# Mutating a nanobody against a predicted Actinomyces acetyltransferase

Target, a predicted acetyltransferase from Actinomyces: MFADMDGTSTEHLREATAAWVEAALASAEHRIVVVEVDGDVVSCAMARLEHGAPAPSCPSGTSAVIFTVVTRRHARGRGYARRCLEALLEWAADRADRADLQASDQGASLYASLGFAPAAYRSMRRPLDG

Starting nanobody, numbered sequentially along the chain: QVQLQESGGGLVQAGGSLRLSCAASGTTDRILIMGWYRQAPGKEREFVAAIVGRSLTVYADSVKGRFTISRDNAKNTVYLQMNSLKPEDTAVYYCAVNLKDGGGVLSEPYWGQGTQVTVSS

Backbone model:
Amino acid sequence: MFADMDGTSTEHLREATAAWVEAALASAEHRIVVVEVDGDVVSCAMARLEHGAPAPSCPSGTSAVIFTVVTRRHARGRGYARRCLEALLEWAADRADRADLQASDQGASLYASLGFAPAAYRSMRRPLDG
Amino acid sequence: QVQLQESGGGLVQAGGSLRLSCAASGTTDRILIMGWYRQAPGKEREFVAAIVGRSLTVYADSVKGRFTISRDNAKNTVYLQMNSLKPEDTAVYYCAVNLKDGGGVLSEPYWGQGTQVTVSS
């Protein structure tokens, strides 16, 4: 599940929080970073390591997949998501050759400023349940 | 760094209520997440409910509308009010906390010893 920096509905917050709780039970393969203001969590970002076959863009085969980036509407525009992502990238630098995410339009300029670029190949999906 | 003391478990008939408490001591100023998990015999530990920071609450679908989590920040205590209990709620309930460091990074969880909840039909 990928988070959208524009997520403001109760359901988006609930999904991000559920991912937090599940990731908090996880091993060293996950990293969670938050920004807290006056006792309230206003932003979070989460990543997990994925292990696969070596590739030119990922010689070790290990990548860090960022699957949650959420900032509350009233806290946007203050650099909180950037702070979370920078901490995740620092953690990933010693552990993976590449960091991956699926970017919303609203997050694209932030991710570009952190060095993310569009992948060389399109993402494609085939549902398996129906 | 953090010690957790759970209480409030016991035996109750189906449809009844129990209130679990978990008091945290030690380095409590860094606690970000306080939550409850449960494990029935032969099953994996599963999430029940958590409160993140001051007020953000999350519930497992199986307990929504029946259980309420709350936190007394002055006492560093989390509560789980369990209403409309069913036999399938029978499990050992564990309190867990995650700490946050100065950079915003969450720790792996610290666990309590568990408290037995048994719901008879």
């Amino acid at each position: 599940m990928f988070a959208d920096m524009d997520g403001t509905s109760t359901e988006h917050l609930r999904e991000a929080t559920a991912a937090w709780v599940e990731a908090a039970l996880a091993s060293a393969e996950h990293r969670i970073v938050v920004v807290e203001v006056d006792g309230d969590v206003v932003s979070c970002a989460m990543a997990r390591l994925e292990h696969g076959a070596p590739a030119p863009s990922c010689p070790s085969g290990t990548s860090a997949v960022i699957f949650t980036v959420v900032t509350r509407r009233h806290a946007r525009g203050r650099g909180y998501a950037r702070r979370c992502l920078e901490a995740l990238l620092e953690w990933a630098a010693d552990r993976a050759d590449r960091a991956d995410l699926q970017a919303s339009d609203q997050g694209a300029s932030l991710y570009a400023s952190l060095g993310f670029a569009p992948a060389a190949y399109r993402s494609m999906r085939r549902p398996l349940d129906g | 760094q953090v010690q957790l003391q759970e209480s409030g478990g016991g035996l109750v008939q189906a449809g009844g209520s129990l209130r679990l408490s978990c008091a945290a001591s030690g380095t409590t100023d860094r606690i970000l997440i306080m939550g409850w998990y449960r494990q029935a015999p032969g099953k994996e530990r599963e999430f029940v409910a958590a409160i993140v920071g001051r007020s953000l609450t999350v519930y497992a679908d199986s307990v929504k509308g029946r259980f309420t989590i709350s936190r007394d920040n002055a006492k560093n205590t989390v509560y789980l009010q369990m209403n409309s209990l069913k036999p399938e709620d029978t499990a050992v309930y564990y309190c867990a906390v995650n700490l946050k460091d100065g950079g915003g990074v969450l720790s792996e969880p610290y666990w309590g010893q568990g408290t037995q909840v048994t719901v008879s039909s």

However plausible they look, all structures and binding effects here are computed, not measured.

## Step 1: p.Ala50Met/p.Gly53Asn

In the binder's CDR2, Ala50 grazes the target's Val21, while Gly53 brushes its Glu36 and Gly39. The predicted effect of p.Ala50Met/p.Gly53Asn is a large impairment. No reliable pose emerges, perhaps because larger side chains crowd these spots.

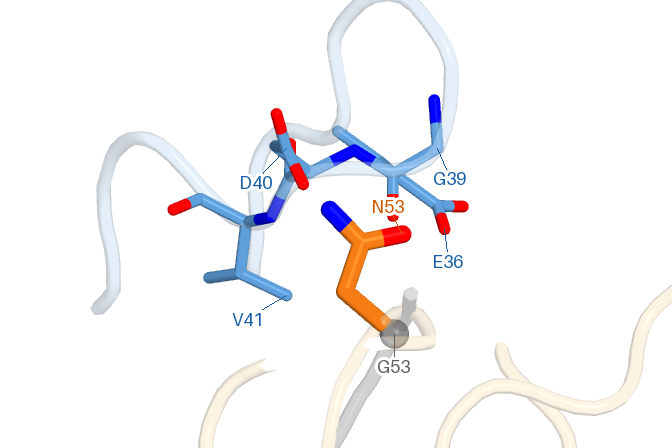
p.Gly53Asn overlaid on the earlier pose near target Glu36, Gly39 and Asp40, with the old side chain gray, the new orange and target residues blue. Here and below, any dashes link polar atoms that lie close in one sampled model; the text counts only contacts that most of the models share.

## Step 2: p.Ser55Tyr/p.Tyr59Gln/p.Asn98Phe/p.Gly104Leu

Binder Ser55 and Asn98 skim target Asp40 and Ala24 respectively, and binder Tyr59 has no lasting contact. CDR3's Gly104 hydrogen-bonds backbone to backbone with target Val34. The variant is predicted to bind far more loosely than the running best. Its placement is uncertain; leucine may obstruct the backbone pairing.

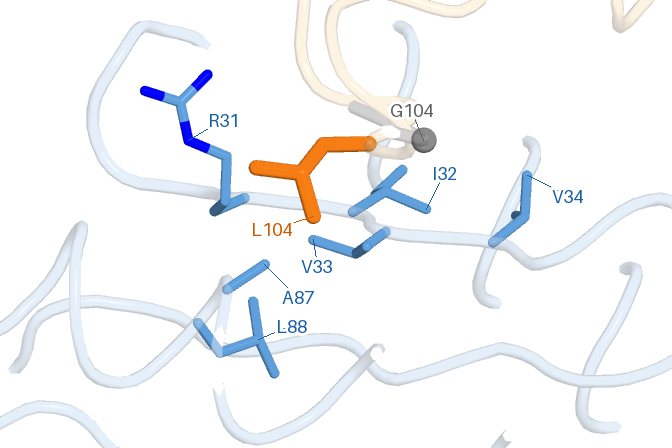
p.Gly104Leu overlaid on the earlier pose near target Ile32, Val33 and Val34.

## Step 3: p.Val52Thr/p.Gly103Arg/p.Glu108Asp

Binder Val52 rests against target Thr17 and Trp20. In CDR3, Gly103 grazes target Val33, and Glu108 skirts the target around Ala26. Modelled with the target, this variant seems a much weaker binder. It finds no convincing pose. Threonine may be too polar beside the tryptophan, but no mutation is isolated.

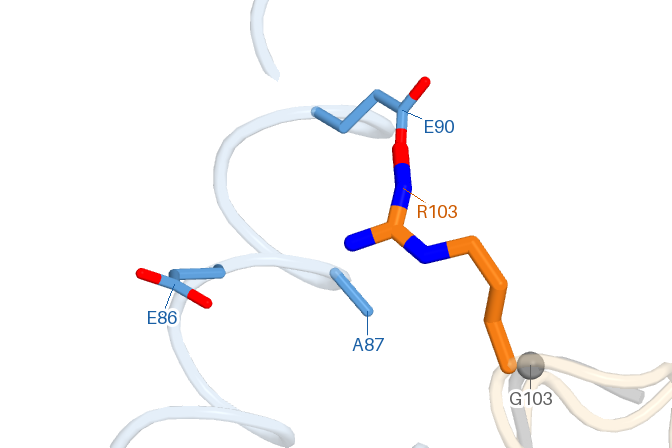
p.Gly103Arg with target Glu86, Ala87 and Glu90.

## Step 4: p.Lys100Ile/p.Leu106Lys/p.Glu108Tyr

Binder Lys100 lies against target Val34 and forms a salt bridge with target Glu36. Binder Leu106 covers target Ile32 and Val34, hydrogen-bonding to the former's backbone, while binder Glu108 is peripheral. Against the running best, these mutations sharply lower predicted affinity. The pose is unresolved, plausibly because a charge lands on a hydrophobic patch as the salt bridge disappears.

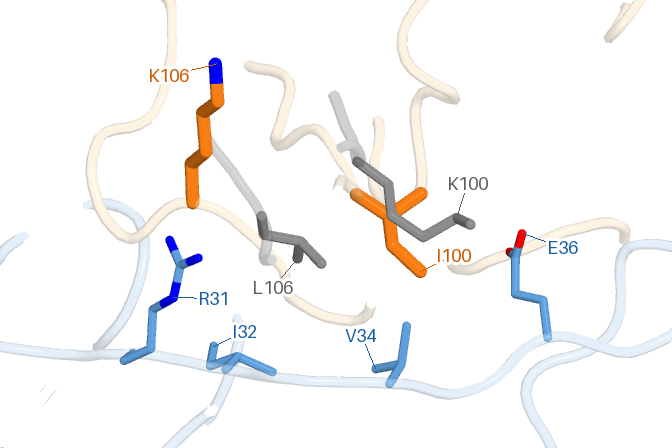
p.Lys100Ile/p.Leu106Lys with target Ile32, Val34 and Glu36.

## Step 5: p.Leu32Ile/p.Ala50Gly/p.Gly103Gln/p.Glu108Lys

CDR1's Leu32 sits against target Val34 and Val41; binder Ala50, Gly103 and Glu108 make only glancing contacts. The predicted outcome is a large gain of affinity, and this becomes the running best.

Binder Ile32 now meets target Glu36 and Val41, and binder Gln103 hydrogen-bonds to Glu90 on a target helix. Binder Gly50 loses contact, and Lys108 brushes target Leu25 and Ala26. The pose shifts: framework Tyr37 and Phe47 move onto target Glu22 and Ala18, and binder Leu106 reaches target Leu25. The new hydrogen bond and a more positive charge facing an acidic target may both help.

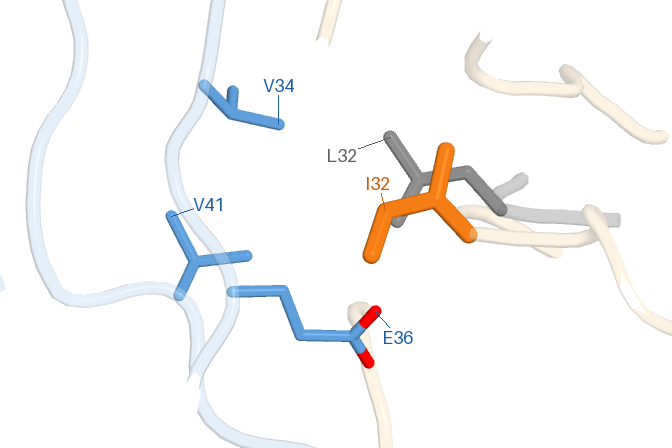
p.Leu32Ile with target Val34, Glu36 and Val41.

## Step 6: p.Asn98Gly/p.Gly104Phe/p.Ser107Gly

Binder Asn98 now leans on target Leu25, which binder Ser107 grazes, and binder Gly104 still pairs with target Val34. A severe impairment is predicted. No dependable pose appears: phenylalanine may block the pairing, and the added glycines may slacken CDR3.

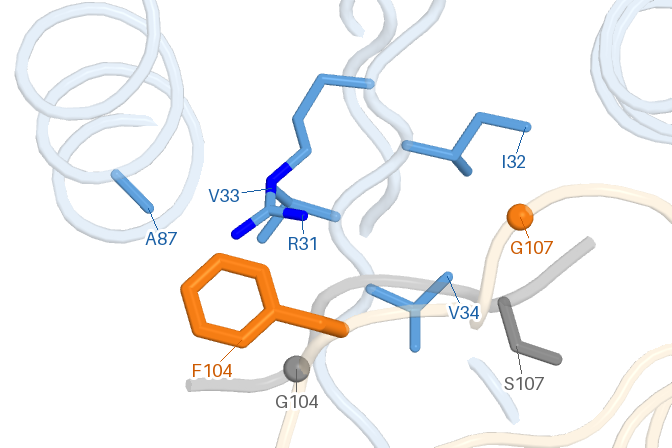
p.Gly104Phe/p.Ser107Gly with target Ile32, Val33 and Val34.

## Step 7: p.Ile33Thr/p.Arg54Tyr/p.Leu106Asp/p.Pro109Asp

Binder Ile33 skims target Met1. CDR2's Arg54 grips a target loop, hydrogen-bonding to the Asp38 and Gly39 backbones and forming a salt bridge with Asp40. Binder Leu106 and Pro109 both cover target Leu25. The resulting binder is expected to be far looser than the running best. It cannot be placed reliably, and burying aspartates against hydrophobic residues is probably costly.

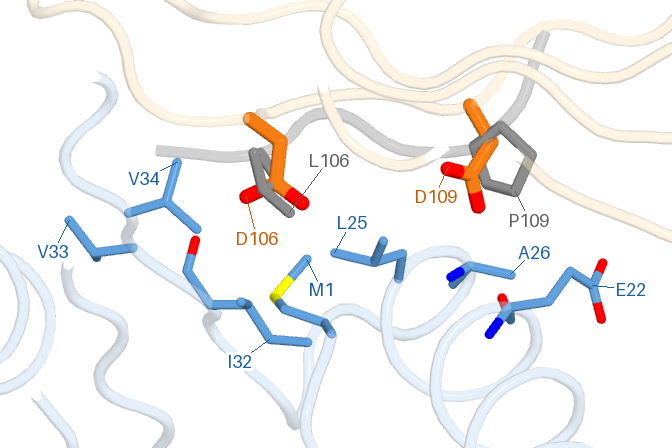
p.Leu106Asp/p.Pro109Asp overlaid on the earlier pose near target Leu25, Ala26, Ile32 and Val34.

## Step 8: p.Arg54Met/p.Ser107Asn

Binder Arg54 holds the target's Asp38–Asp40 stretch, whereas binder Ser107 only brushes target Leu25. In the modelled complex, the variant appears much weaker. Binder Met54 keeps the backbone bond and packing with target Gly39 but loses Asp38 and Asp40, suggesting that arginine's charged tip matters. Binder Asn107 makes no lasting contact, and Pro109 leaves target Leu25 and Ala26, which may also contribute.

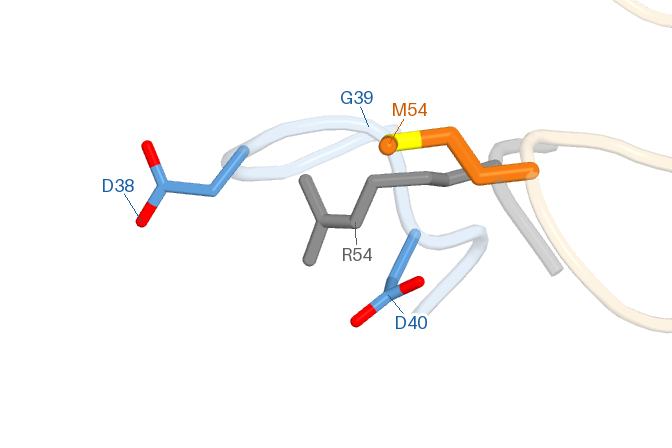
p.Arg54Met with target Asp38, Gly39 and Asp40.

## Step 9: p.Ile32Phe/p.Gln103Gly/p.Lys108Asp

Binder Ile32 contacts target Glu36 and Val41, binder Gln103 bonds to target Glu90, and binder Lys108 skims target Leu25 and Ala26. Relative to the running best, predicted affinity drops steeply. Binder Phe32 adds target Val34, but the Glu90 bond vanishes and binder Asp108 merely grazes target Ser27 and Ala28. The framework slides back toward its starting contacts, and binder Arg54 loses its backbone bond to target Gly39. Extra packing apparently cannot offset these losses.

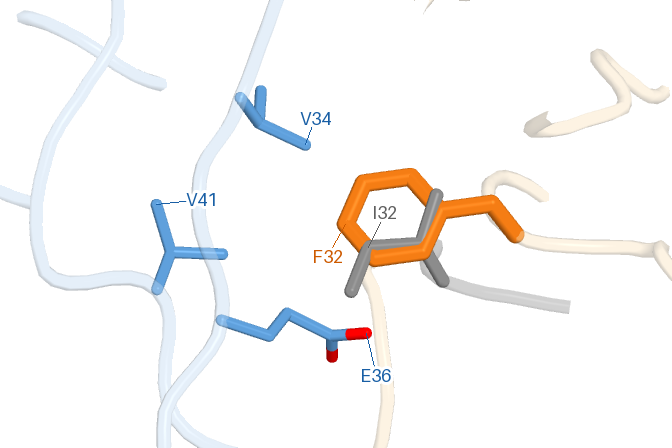
p.Ile32Phe with target Val34, Glu36 and Val41.

## Step 10: p.Gly53Asn/p.Asn98Tyr/p.Gly104Leu/p.Pro109His

Binder Gly53 lies lightly against target Glu36 and Gly39, binder Asn98 and Pro109 rest on target Leu25, and binder Gly104 pairs with target Val34. The prediction is a large loss of affinity. No credible pose forms, possibly because every replacement adds bulk.

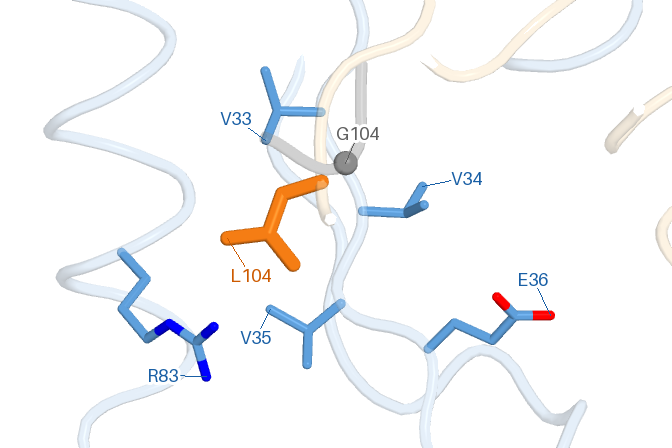
p.Gly104Leu with target Val33, Val34 and Glu36.

## Step 11: p.Leu56Trp/p.Val105Gln

CDR2's Leu56 lies against target Asp4, and CDR3's Val105 against target Arg31. The pair's predicted effect is a major impairment. The pose is uncertain. Tryptophan may be too large, or glutamine may support the strand pairing less well than β-branched valine.

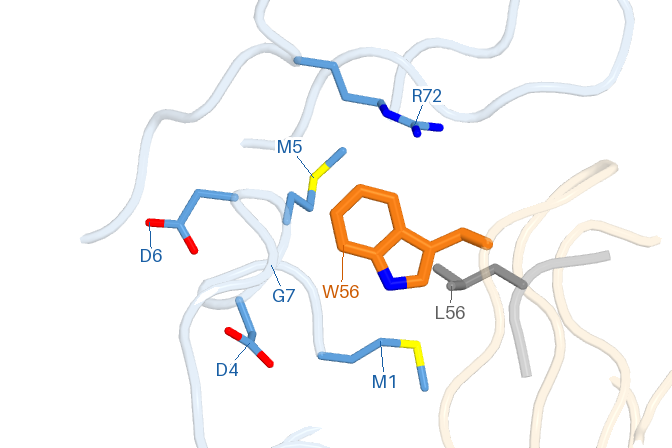
p.Leu56Trp with target Met1, Asp4 and Met5.

## Step 12: p.Thr57Pro/p.Gly102Arg/p.Ser107Asn/p.Lys108Asn

Binder Thr57 and Gly102 have no stable target contacts, and binder Ser107 and Lys108 graze target Leu25. This binder is predicted to be much looser than the running best. Its Pro57 and Asn108 skim target Arg14 and Ala28 respectively, while its Arg102 and Asn107 find no partner. The pose shifts, and binder Arg54 loses target Asp38 and Asp40. As in step 8, that loss may explain the decline, though both variants also share Asn107.

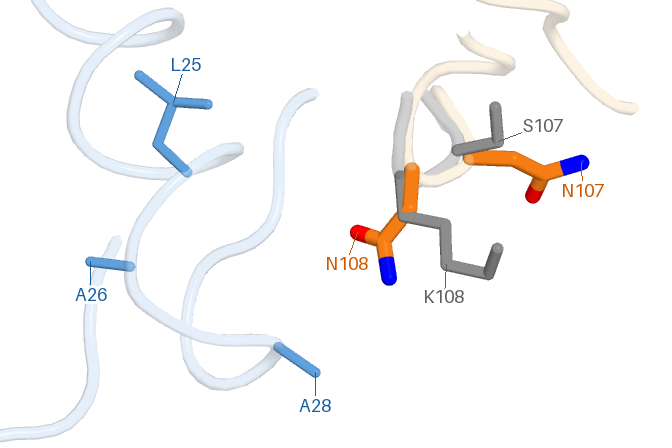
p.Ser107Asn/p.Lys108Asn with target Leu25, Ala26 and Ala28.

## Step 13: p.Leu56Tyr/p.Asn98Ala/p.Gln103Arg

Binder Leu56 touches target Asp4, binder Asn98 rests on target Leu25, and binder Gln103 bonds to target Glu90. Modelled in complex, the variant seems a stronger binder and becomes the running best.

Binder Tyr56 lies against target Met1 and hydrogen-bonds to its backbone and to target Asp4 and Arg14. Binder Arg103 rests on target Ala87 and forms a salt bridge with target Glu90, while binder Ala98 only brushes target Leu25. The added polar bonds probably drive the gain. Arg103 also appeared in step 3, so its companions or the earlier background likely caused that loss.

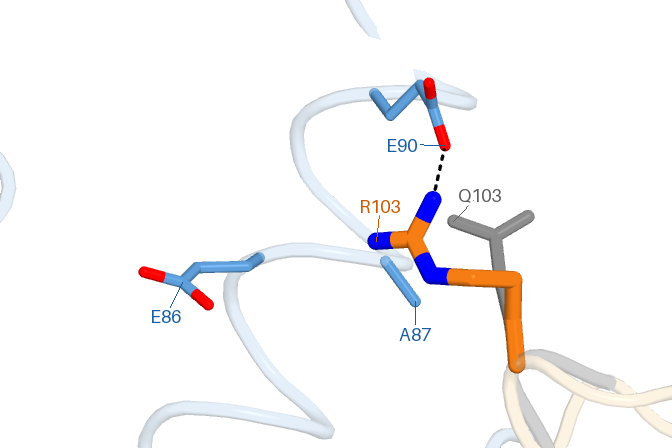
p.Gln103Arg with target Glu86, Ala87 and Glu90.

## Step 14: p.Ile33Tyr/p.Leu106Trp

Binder Ile33 grazes target Val21 and Leu25, and binder Leu106 nestles among target Leu25, Ile32 and Val34. With the running best as baseline, these mutations greatly lower predicted affinity. No trustworthy pose results, suggesting that the aromatic rings overfill the space between the target's helix and strand.

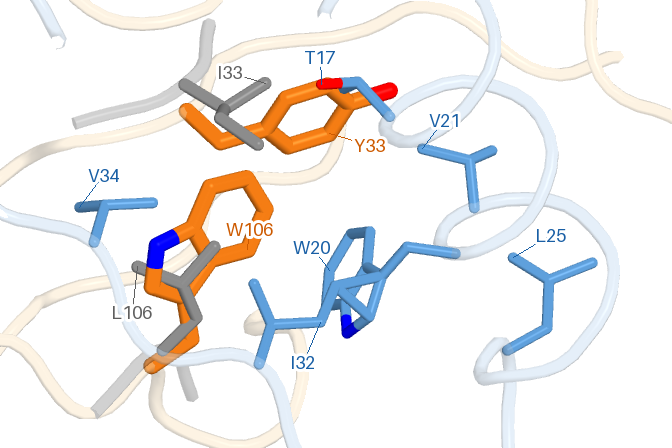
p.Ile33Tyr/p.Leu106Trp with target Val21, Leu25, Ile32 and Val34.

## Step 15: p.Gly50Ala/p.Ala96Trp

Neither binder Gly50 nor Ala96, at the base of CDR3, touches the target consistently. The predicted outcome is a gain of affinity, and both mutations are carried forward.

Binder Trp96 settles against target Glu22 and Leu25, and binder Ala50 skims target Met1. Binder Ile33 and Val52 pick up target Phe2, and binder Phe47 reaches target Glu15. In exchange, binder Ile32 leaves target Val41, and binder Lys100 loses its packing and salt bridge. Tryptophan plausibly fills vacant space beside the helix, although it is not tested alone.

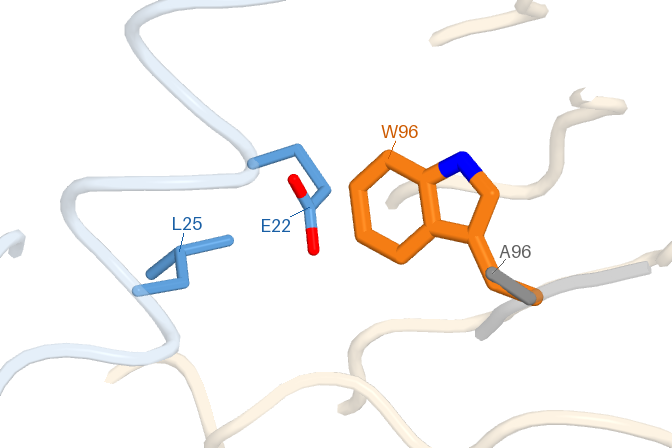
p.Ala96Trp with target Glu22 and Leu25.

## Step 16: p.Ala50Gly/p.Gly104Asn/p.Val105Pro

Binder Ala50 brushes target Met1, while binder Gly104 and Val105 run along the target strand at Val34 and Arg31. The computed effect is a large impairment, with no settled pose. Earlier running bests tolerate Gly50, so distortion of the backbone pairing by asparagine or proline is likelier.

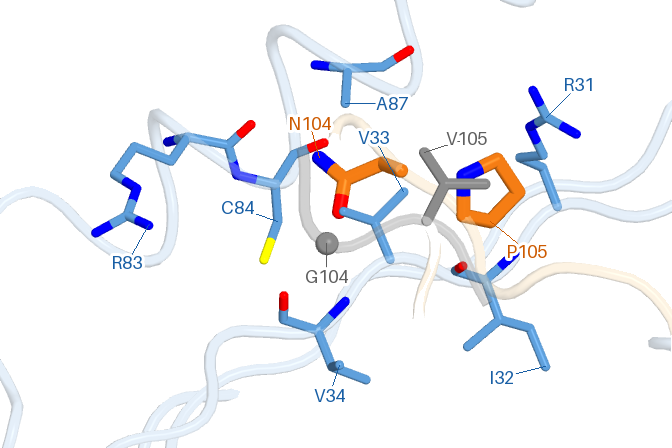
p.Gly104Asn/p.Val105Pro overlaid on the earlier pose near target Arg31, Ile32 and Val34.

## The overall best design

The step 15 design carries p.Leu32Ile/p.Leu56Tyr/p.Ala96Trp/p.Asn98Ala/p.Gly103Arg/p.Glu108Lys. Its interface is confidently modelled, and it is predicted to bind far better than the start.

Final sequence: QVQLQESGGGLVQAGGSLRLSCAASGTTDRIIIMGWYRQAPGKEREFVAAIVGRSYTVYADSVKGRFTISRDNAKNTVYLQMNSLKPEDTAVYYCWVALKDGRGVLSKPYWGQGTQVTVSS

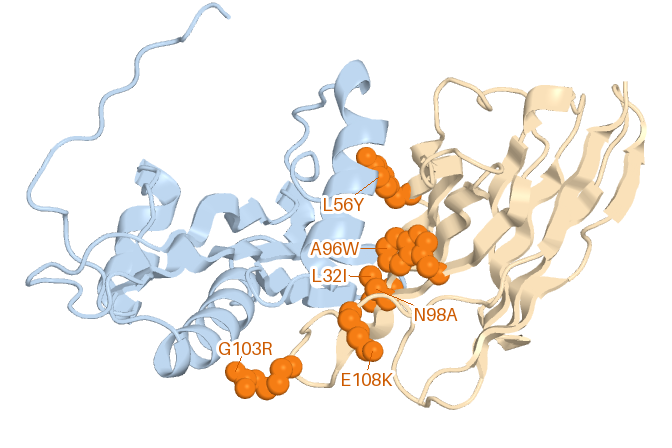
The final complex, with the target pale blue, the binder pale orange and side chains differing from the start as orange spheres.

## What this target wants from a binder

The predictions favor a CDR3 paired with the target's strand, using binder Gly104, Val105 and Leu106. Every variant altering these fares much worse, though always alongside other mutations.

They also favor positive side chains facing the target's acids: binder Arg54 at Asp40, Arg103 at Glu90, Arg30 at Glu36 and Lys64 at Glu11. Binder Tyr56 supplies a ring and hydrogen bonds at target Met1 and Asp4. Binder Trp96 and Pro109 cover the target helix at Glu22 and Leu25, supported by framework aromatics, while aliphatic binder Ile33, Val52 and Leu106 meet target Phe2.

The modelling argues against replacing binder Gly53 or Gly104 with larger residues, putting charge or extra bulk at binder position 106, or giving up Arg54. Added size appears most useful where there is room and a matching partner.